How does a small helical protein hold on to a surface where oily side chains lie right beside polar and charged ones? It has to cover the nonpolar parts closely while leaving a partner, or room for water, for every polar group. That is the problem posed by this site on a STAS domain-containing protein from Gammaproteobacteria.

The target sequence: MLEIKQNGAVLQFVGELNCHTVVAHWPFKLLATMPKQAVFDLGGLLHVDTAGLAWLIQQLAKAQQLGISLKFQQMPEQLRSLANVSDVLALLPTD

The starting binder, a 63-residue minibinder: MSELERVVEDIERNLRYLRRLRKKGGKSPKFREFFDVMLRVFFEILERIERKMARRRAEEEEK

Predicted structure:
């Protein structure tokens, strides 16, 4: 189960981000409607698998293509650990 | 099981799922794009992991 809520420039993710929920949100049309400075609030993600991580990386690439400055906030430790093991943590725009 | 092995296994599991969906999705251009994108990112992650492992092996051989 994944729910994505927009509050202005912030997209709040709640639930699971995995191969099943990622497929359900393809294509992710909401990104193209975001302001030029957008934020993914990831604090509600209970679990992210490698498909979820790959999807997030693709959203960063898509945001760049669209001219949107995308940042991640509230990254859960589980996701941070997965990104670190996958050697992609440095690619993620966290603060 | 090591952290690296768990990540590789997760990628392999997801690849199996995507292949099953590809069979069901058939010729959909949107699904084909999704499949190609996910595959590309998965292979980049695997390549990064392999480089990390190769670097560690080279360091051990220098001792």
């Amino acid at each position: 189960m994944l729910e994505i809520k927009q509050n202005g420039a912030v997209l709040q993710f709640v639930g699971e981000l995995n191969c099943h929920t990622v497929v359900a949100h393809w294509p992710f049309k909401l990104l193209a409607t975001m302001p030029k400075q957008a934020v993914f609030d990831l604090g509600g993600l209970l679990h992210v698998d490698t498909a979820g991580l790959a999807w997030l990386i693709q959203q960063l690439a898509k945001a760049q293509q669209l001219g949107i400055s995308l940042k991640f906030q509230q990254m859960p430790e589980q996701l941070r650990s997965l990104a670190n093991v996958s050697d992609v943590l440095a690619l993620l725009p966290t603060d | 099981m090591s952290e690296l092995e768990r990540v590789v296994e997760d990628i392999e599991r997801n690849l199996r799922y995507l292949r099953r969906l590809r069979k069901k999705g058939g010729k959909s251009p949107k699904f084909r794009e999704f499949f190609d994108v996910m595959l590309r990112v998965f292979f980049e992650i695997l390549e990064r992991i392999e480089r990390k492992m190769a670097r560690r092996r080279a360091e051990e051989e220098e001792k």

All structures and binding effects described here are computed, and none has been measured.

The binder presents two helices. Along the first, Glu3, Leu4 and Val7 meet target Val85; Asp10, Ile11 and Asn14 gather around target Thr50; and Tyr17 and Leu21 reach target Cys19, His20 and Val23. The second runs from target Trp26, past Ala51 and Ala54, to Asp87. Each design is built from the running best, initially the starting binder, and compared with it. Substitutions always refer to the binder.

Does Glu3→Ile + Arg48→His bind more tightly or more loosely than the running best?

Prediction: neither; it binds about as well, and the running best stays. Ile3 rests against target Val85 as the glutamate did. His48 still touches target Asp87 but gives up arginine's salt bridge and backbone hydrogen bond. Those bonds may be dispensable, or new contacts, such as binder Met38 with target Trp55, may offset them.

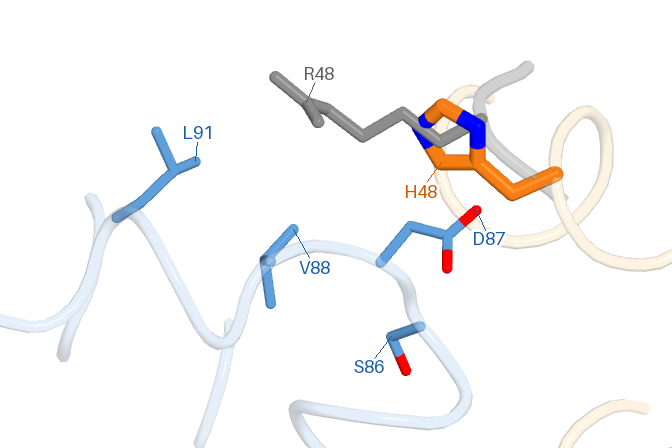
Arg48→His beside target Ser86, Asp87, Val88 and Leu91, with the old side chain gray, the new one orange and target residues blue. These views use one predicted model apiece and draw its polar contacts as dashes; the text goes by what most predictions agree on, which may be fewer bonds.

Up, down or flat: how does Ile11→Leu + Phe34→Met affect binding?

Prediction: down, by a lot. Ile11 lay against target Thr50, and Phe34 covered target Val22, Val23 and Trp26. The new design cannot be placed reliably on the target, so its contacts are unknown. Both replacements are hydrophobic, which suggests that shape matters at one or both positions.

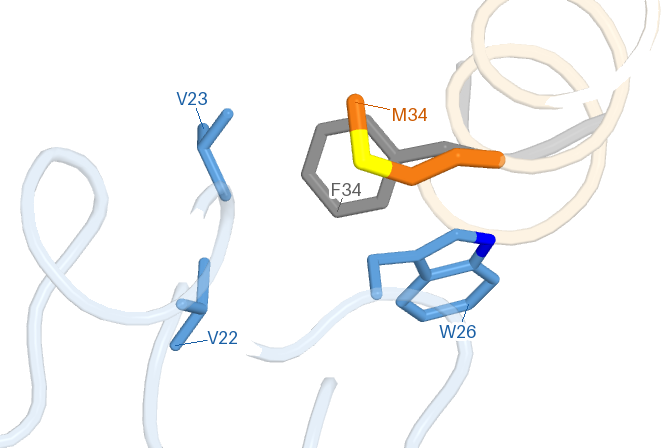
Phe34→Met with target Val22, Val23 and Trp26.

If Asp10→Leu + Ile11→Asn were the only difference, would binding remain the same?

Prediction: no, it would fall sharply, and no dependable complex emerges. Asp10 sits near the like charge of target Asp49, but it also hydrogen-bonds to the side chain and backbone of target Thr50. Leucine cannot supply those bonds, and asparagine puts a polar group where Ile11 offered hydrocarbon. Either could be costly.

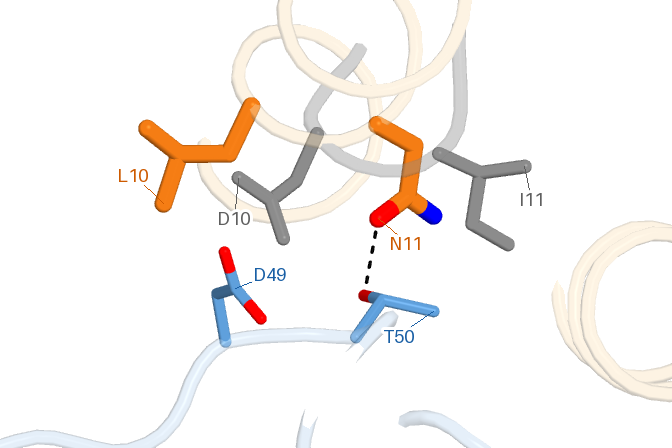
Asp10→Leu + Ile11→Asn with target Asp49 and Thr50.

Is binding tighter or looser with Asp10→Tyr + Val37→Leu?

Prediction: much looser, with the binder's position uncertain. Tyrosine is probably too long to reproduce aspartate's bonds to target Thr50. Leucine adds bulk on the second helix, where Val37 fitted against target Trp26 and Gln58. The two effects cannot be separated.

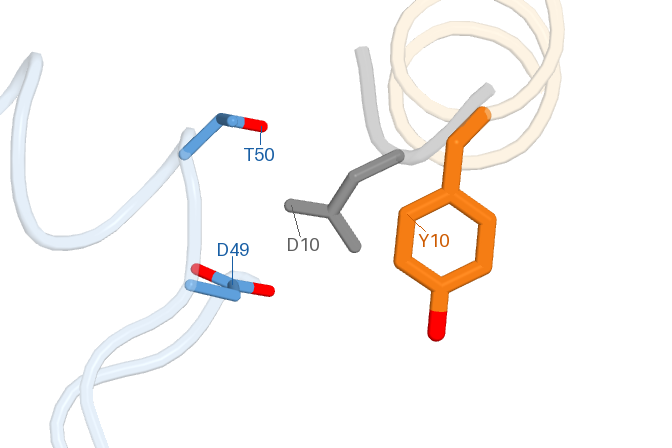
Asp10→Tyr, laid onto the earlier design's pose, with target Asp49 and Thr50.

Does Lys30→Leu + Phe34→Tyr send binding up or down, or leave it flat?

Prediction: flat, so neither substitution is kept. Position 30 exchanges a backbone hydrogen bond to target Trp26 for nonpolar contact with Trp26 and Pro27. Tyr34 retains target Val23 and Trp26 but loses Val22. The added hydroxyl seems tolerable in this pairing.

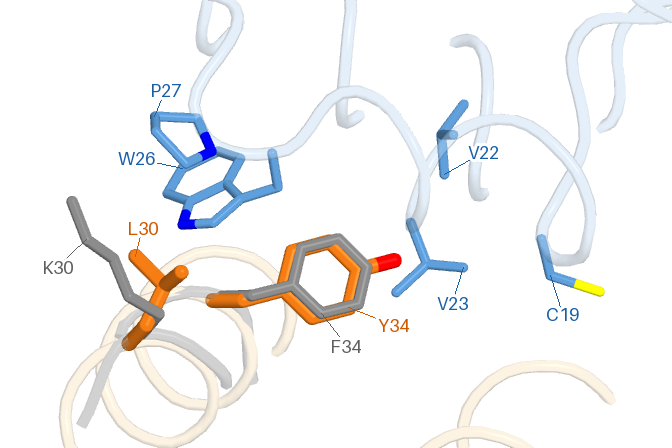
Lys30→Leu + Phe34→Tyr with target Cys19, Val22, Val23, Trp26 and Pro27.

Would binding stay the same with Val37→Gln + Phe42→Arg?

Prediction: no, it would drop steeply, and the modelling settles on no trustworthy arrangement. Val37 met target Trp26 and Gln58, while Phe42 covered target Thr50, Ala51 and Ala54. Alanines cannot compensate a buried charge, so arginine is a likely liability, though the polar glutamine may contribute too.

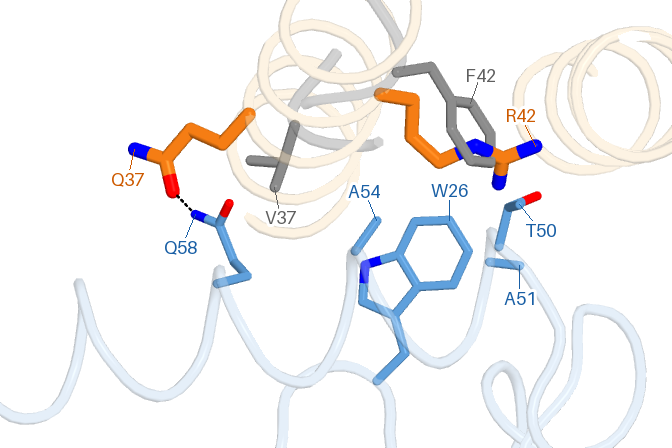
Val37→Gln + Phe42→Arg with target Trp26, Thr50, Ala51, Ala54 and Gln58.

Does Val37→Met + Phe42→Ile tighten or loosen the hold?

Prediction: it loosens it greatly. Met37 keeps target Gln58 but loses Trp26, and Ile42 reaches only Ala54, leaving Thr50 and Ala51. Binder Lys30 also loses its backbone bond to Trp26. Staying nonpolar is apparently not enough: a compact valine and a broad ring may simply match this surface better.

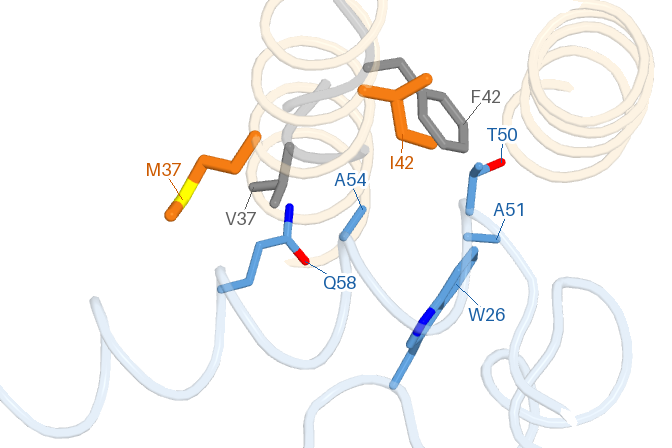
Val37→Met + Phe42→Ile with target Trp26, Thr50, Ala51, Ala54 and Gln58.

Up, down or flat for Leu21→Trp + Met38→Thr?

Prediction: down. Trp21 touches target Val23 just as leucine did, finding no new partner for its ring. Met38 lay across target Ala51 and Ala54, whereas the shorter threonine only grazes Ala54. Small target residues leave space for the binder to fill, so lost reach is a plausible cause.

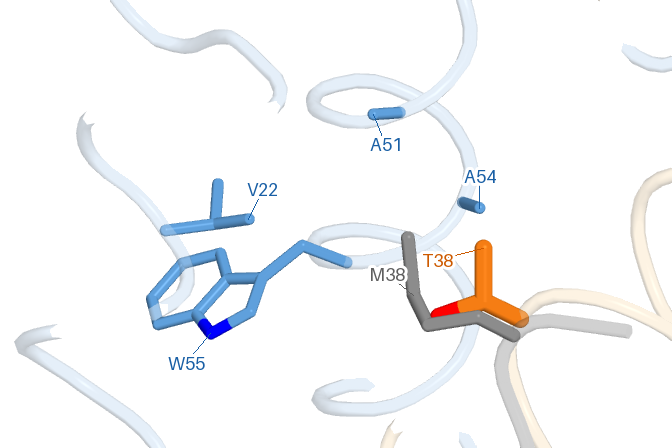
Met38→Thr with target Val22, Ala51, Ala54 and Trp55.

With Glu33→Phe + Arg48→Gln, would binding be unchanged?

Prediction: no, it would decrease greatly, leaving no credible bound structure. Glu33 leaned on target Trp26, and glutamine cannot keep Arg48's salt bridge to target Asp87. The design with His48 lost that bridge at no net predicted cost, so suspicion falls on Phe33 or on something particular to glutamine.

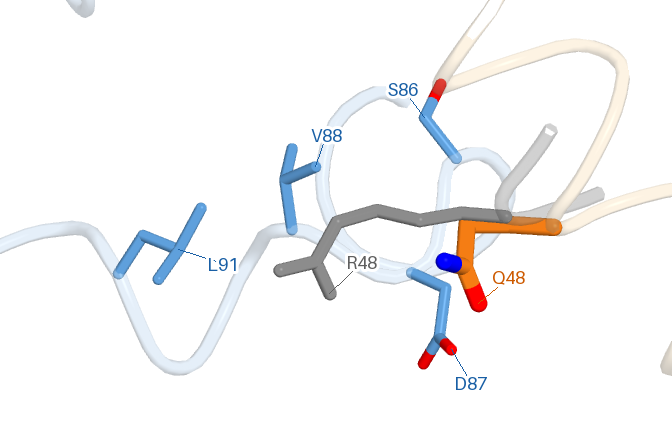
Arg48→Gln with target Ser86, Asp87, Val88 and Leu91.

Does Asp10→Ser + Phe34→Tyr bind more tightly or more loosely?

Prediction: more loosely. Tyr34 keeps the ring's contacts with target Val22, Val23 and Trp26. Ser10 removes the like-charge pairing with target Asp49 and still hydrogen-bonds to Thr50, but the bond to that residue's backbone disappears, as does binder Asn14's bond to Asp49. Since Tyr34 was tolerated earlier, the thinner polar network is the likelier explanation.

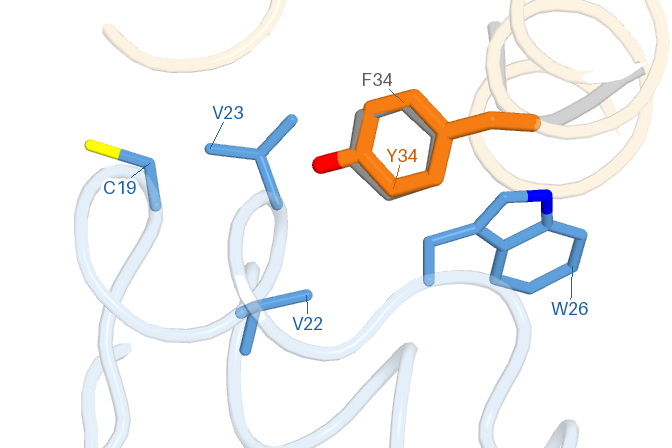
Phe34→Tyr with target Cys19, Val22, Val23 and Trp26.

Which way does Tyr17→Arg + Val41→Leu move binding: up, down or flat?

Prediction: flat, and the running best stays. Arg17 keeps target Cys19, leaves His20 and gains a salt bridge to Asp49. Leu41 keeps target Ala54 but loses Ile57, and binder Phe42 slips off Ala54. The new charge pair may be offset by poorer packing.

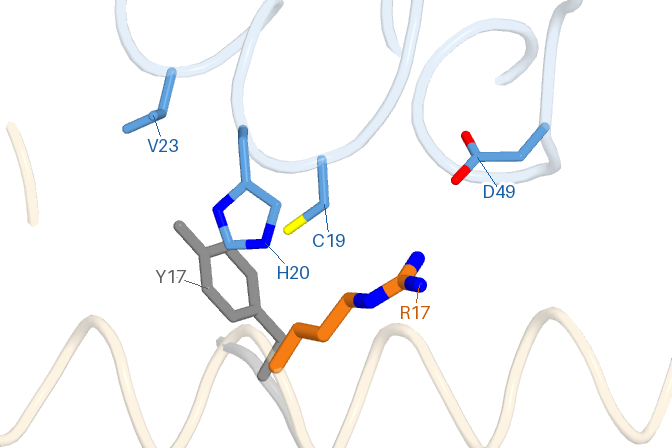
Tyr17→Arg with target Cys19, His20, Val23 and Asp49.

If the substitutions were Ile11→Trp + Leu21→Ser, would binding remain the same?

Prediction: no, it would decrease. Trp11 extends beyond target Thr50 to Leu53, Ala54 and Ser86, hydrogen-bonding to the last. However, Ser21 lets go of target Val23, and binder Val41, Phe42 and Ile45 lose Ile57, Thr50 and Ser86 respectively. The large ring may win its contacts at its neighbours' expense.

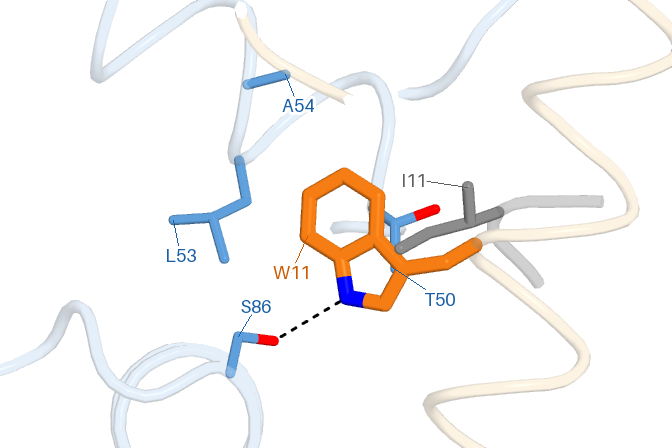
Ile11→Trp with target Thr50, Leu53, Ala54 and Ser86.

Is the hold tighter or looser with Arg6→Met + Ile45→Leu?

Prediction: tighter, and this design becomes the running best. Position 6 has no lasting contact with the target in either form. Position 45 shifts from target Ser86 to Val88, a more natural partner for hydrocarbon, and binder Leu18 picks up target Cys19. Leu45 offers the more direct explanation, but an indirect effect of Met6 remains possible.

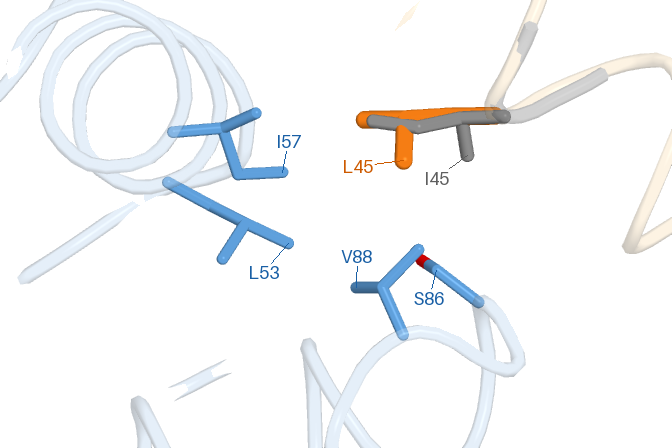
Ile45→Leu with target Leu53, Ile57, Ser86 and Val88.

Up, down or flat: what does Phe34→Trp + Lys52→Tyr do?

Prediction: far down, with no reliable placement of the binder. Tryptophan may be too large where Phe34 met target Val22, Val23 and Trp26. Tyrosine removes the flexible, positive Lys52, which hydrogen-bonded to the backbone of target Asn84 and Val85 and lay beside Asp87.

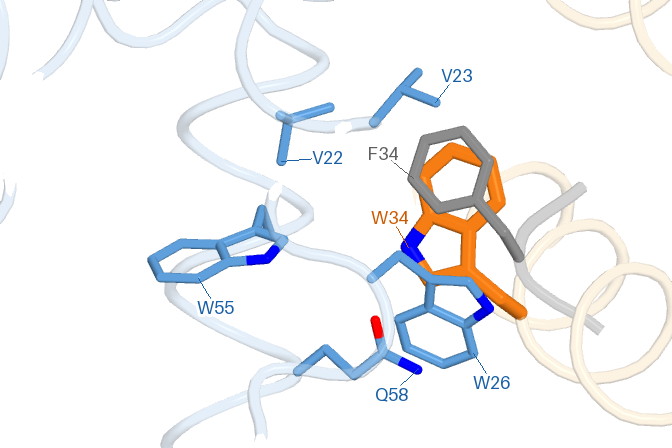
Phe34→Trp with target Val22, Val23, Trp26, Trp55 and Gln58.

Would binding hold steady with Glu3→Tyr + Asn14→Trp?

Prediction: no, it would decrease greatly. Tyr3 adds target Ser81 to its Val85 contact. Trp14 spreads over target Cys19, His20, Asp49 and Ala51 and keeps a hydrogen bond to Asp49, but loses asparagine's bond to Thr50. Binder Leu18 also leaves Cys19. The broader contact does not explain the decline; the missing bond or crowding might.

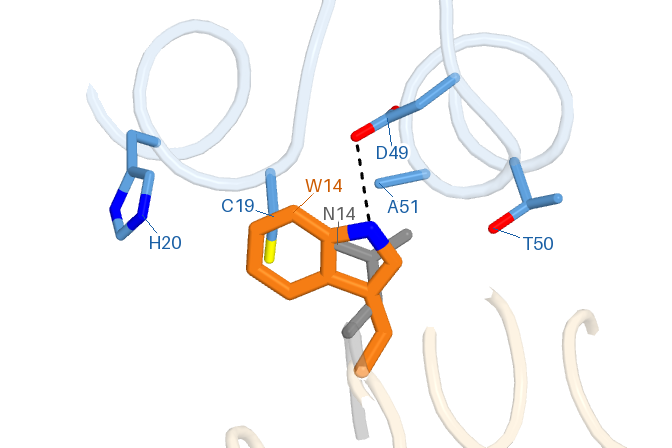
Asn14→Trp with target Cys19, His20, Asp49, Thr50 and Ala51.

Does Phe34→Leu + Ile49→Ala bind more tightly or more loosely than the running best?

Prediction: more tightly, so both substitutions are carried forward. Leu34 keeps target Val23 and Trp26 while releasing Val22. Ala49 only brushes target Val85 and Ser86, where isoleucine pressed against Ser86. Binder Leu45 gains target Leu53, and binder Arg55 replaces Arg48 in the salt bridge to Asp87. The smaller side chains may let the helix settle more comfortably, though neither is tested alone.

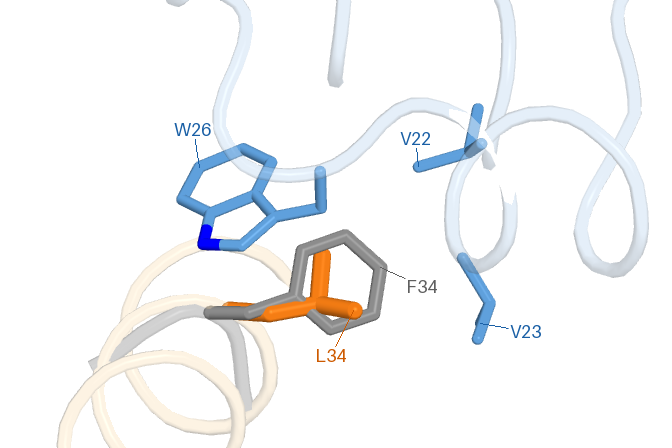
Phe34→Leu with target Val22, Val23 and Trp26.

Up, down or flat for Glu33→Asp + Val41→Ile?

Prediction: up, making this the new running best. Asp33 hydrogen-bonds to target Trp26, which glutamate only leaned against. Ile41 reaches past target Ala54 to Ile57 and Gln58, something Leu41 did not do, so branching close to the backbone may aim the extra carbon usefully. Binder Lys30 trades its backbone bond to Trp26 for a bond to the backbone of target Val23. Either substitution, or both, could account for the gain.

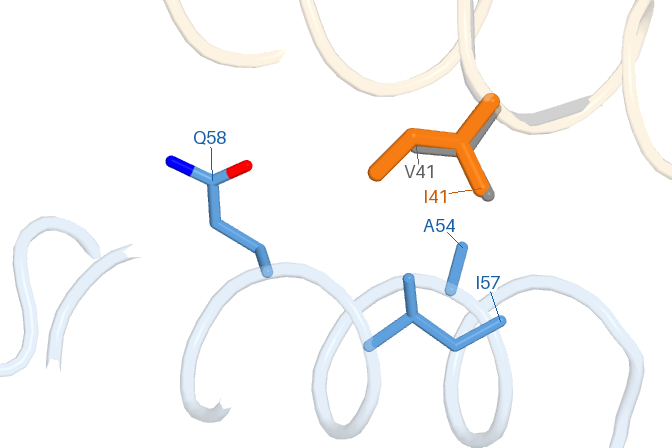
Val41→Ile with target Ala54, Ile57 and Gln58.

If Ile11→Trp + Leu21→Met were the only difference, would binding remain the same?

Prediction: no, it would decrease. This time Trp11 makes steady contact only with target Thr50, as isoleucine did. Met21 merely skims target Val23, and binder Met38 loses target Ala51, although Leu45 gains Ile57. Both designs with Trp11 also replace Leu21, so the ring's bulk and the weakened Val23 contact remain competing explanations.

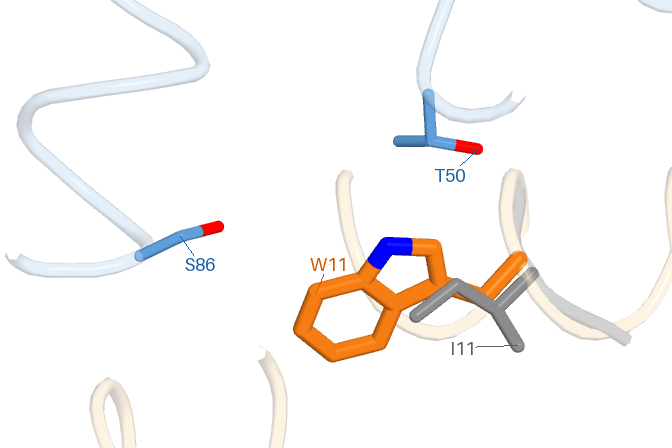
Ile11→Trp with target Thr50 and Ser86.

The best design overall combines Arg6→Met + Ile45→Leu, Phe34→Leu + Ile49→Ala and Glu33→Asp + Val41→Ile. It is predicted to bind far better than the starting binder, and its interface is modelled with confidence.

Its sequence: MSELEMVVEDIERNLRYLRRLRKKGGKSPKFRDLFDVMLRIFFELLERAERKMARRRAEEEEK

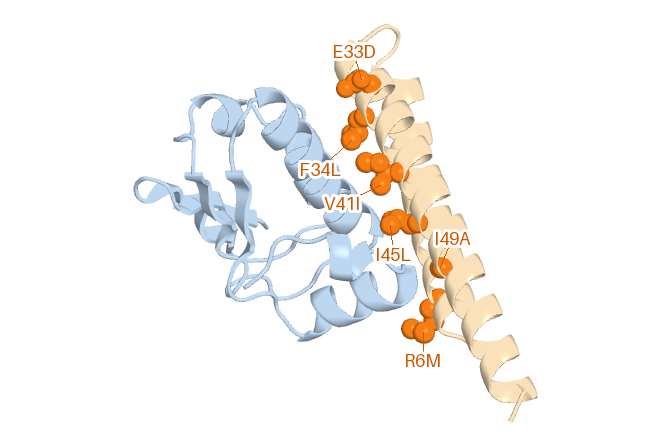
The whole final complex, with the target pale blue, the binder pale orange and the side chains that differ from the start as orange spheres.

What does this target want from a binder? Because substitutions come in pairs, the lessons for single positions are inferences. On the first helix, the predictions favor short polar side chains, Asp10 and Asn14, hydrogen-bonding around target Thr50, with Ile11 alongside and Leu21 against target Val23. Asp10 appears worth keeping despite its closeness to target Asp49.

On the second helix, they favor a closely fitted nonpolar face: Leu34 against target Val23 and Trp26, compact Val37 by Trp26 and Gln58, long Met38 and aromatic Phe42 over Ala51 and Ala54, Ile41 reaching Ile57, and Leu45 meeting Leu53 and Val88, with a small alanine at 49. Polar groups suit the ends. In the final model, binder Lys30 and Asp33 bond to target Val23 and Trp26, Lys52 bonds to target Asn84, and Arg48 again forms a salt bridge with target Asp87, although that particular bridge seems replaceable.

The predictions disfavor polar or charged groups in the middle of that nonpolar face, shorter side chains at 38 and 42, and the loss of hydrogen bonds to target Thr50. They also discourage bulk for its own sake: every design that introduces a tryptophan is computed to bind less well, even when the ring touches more of the target.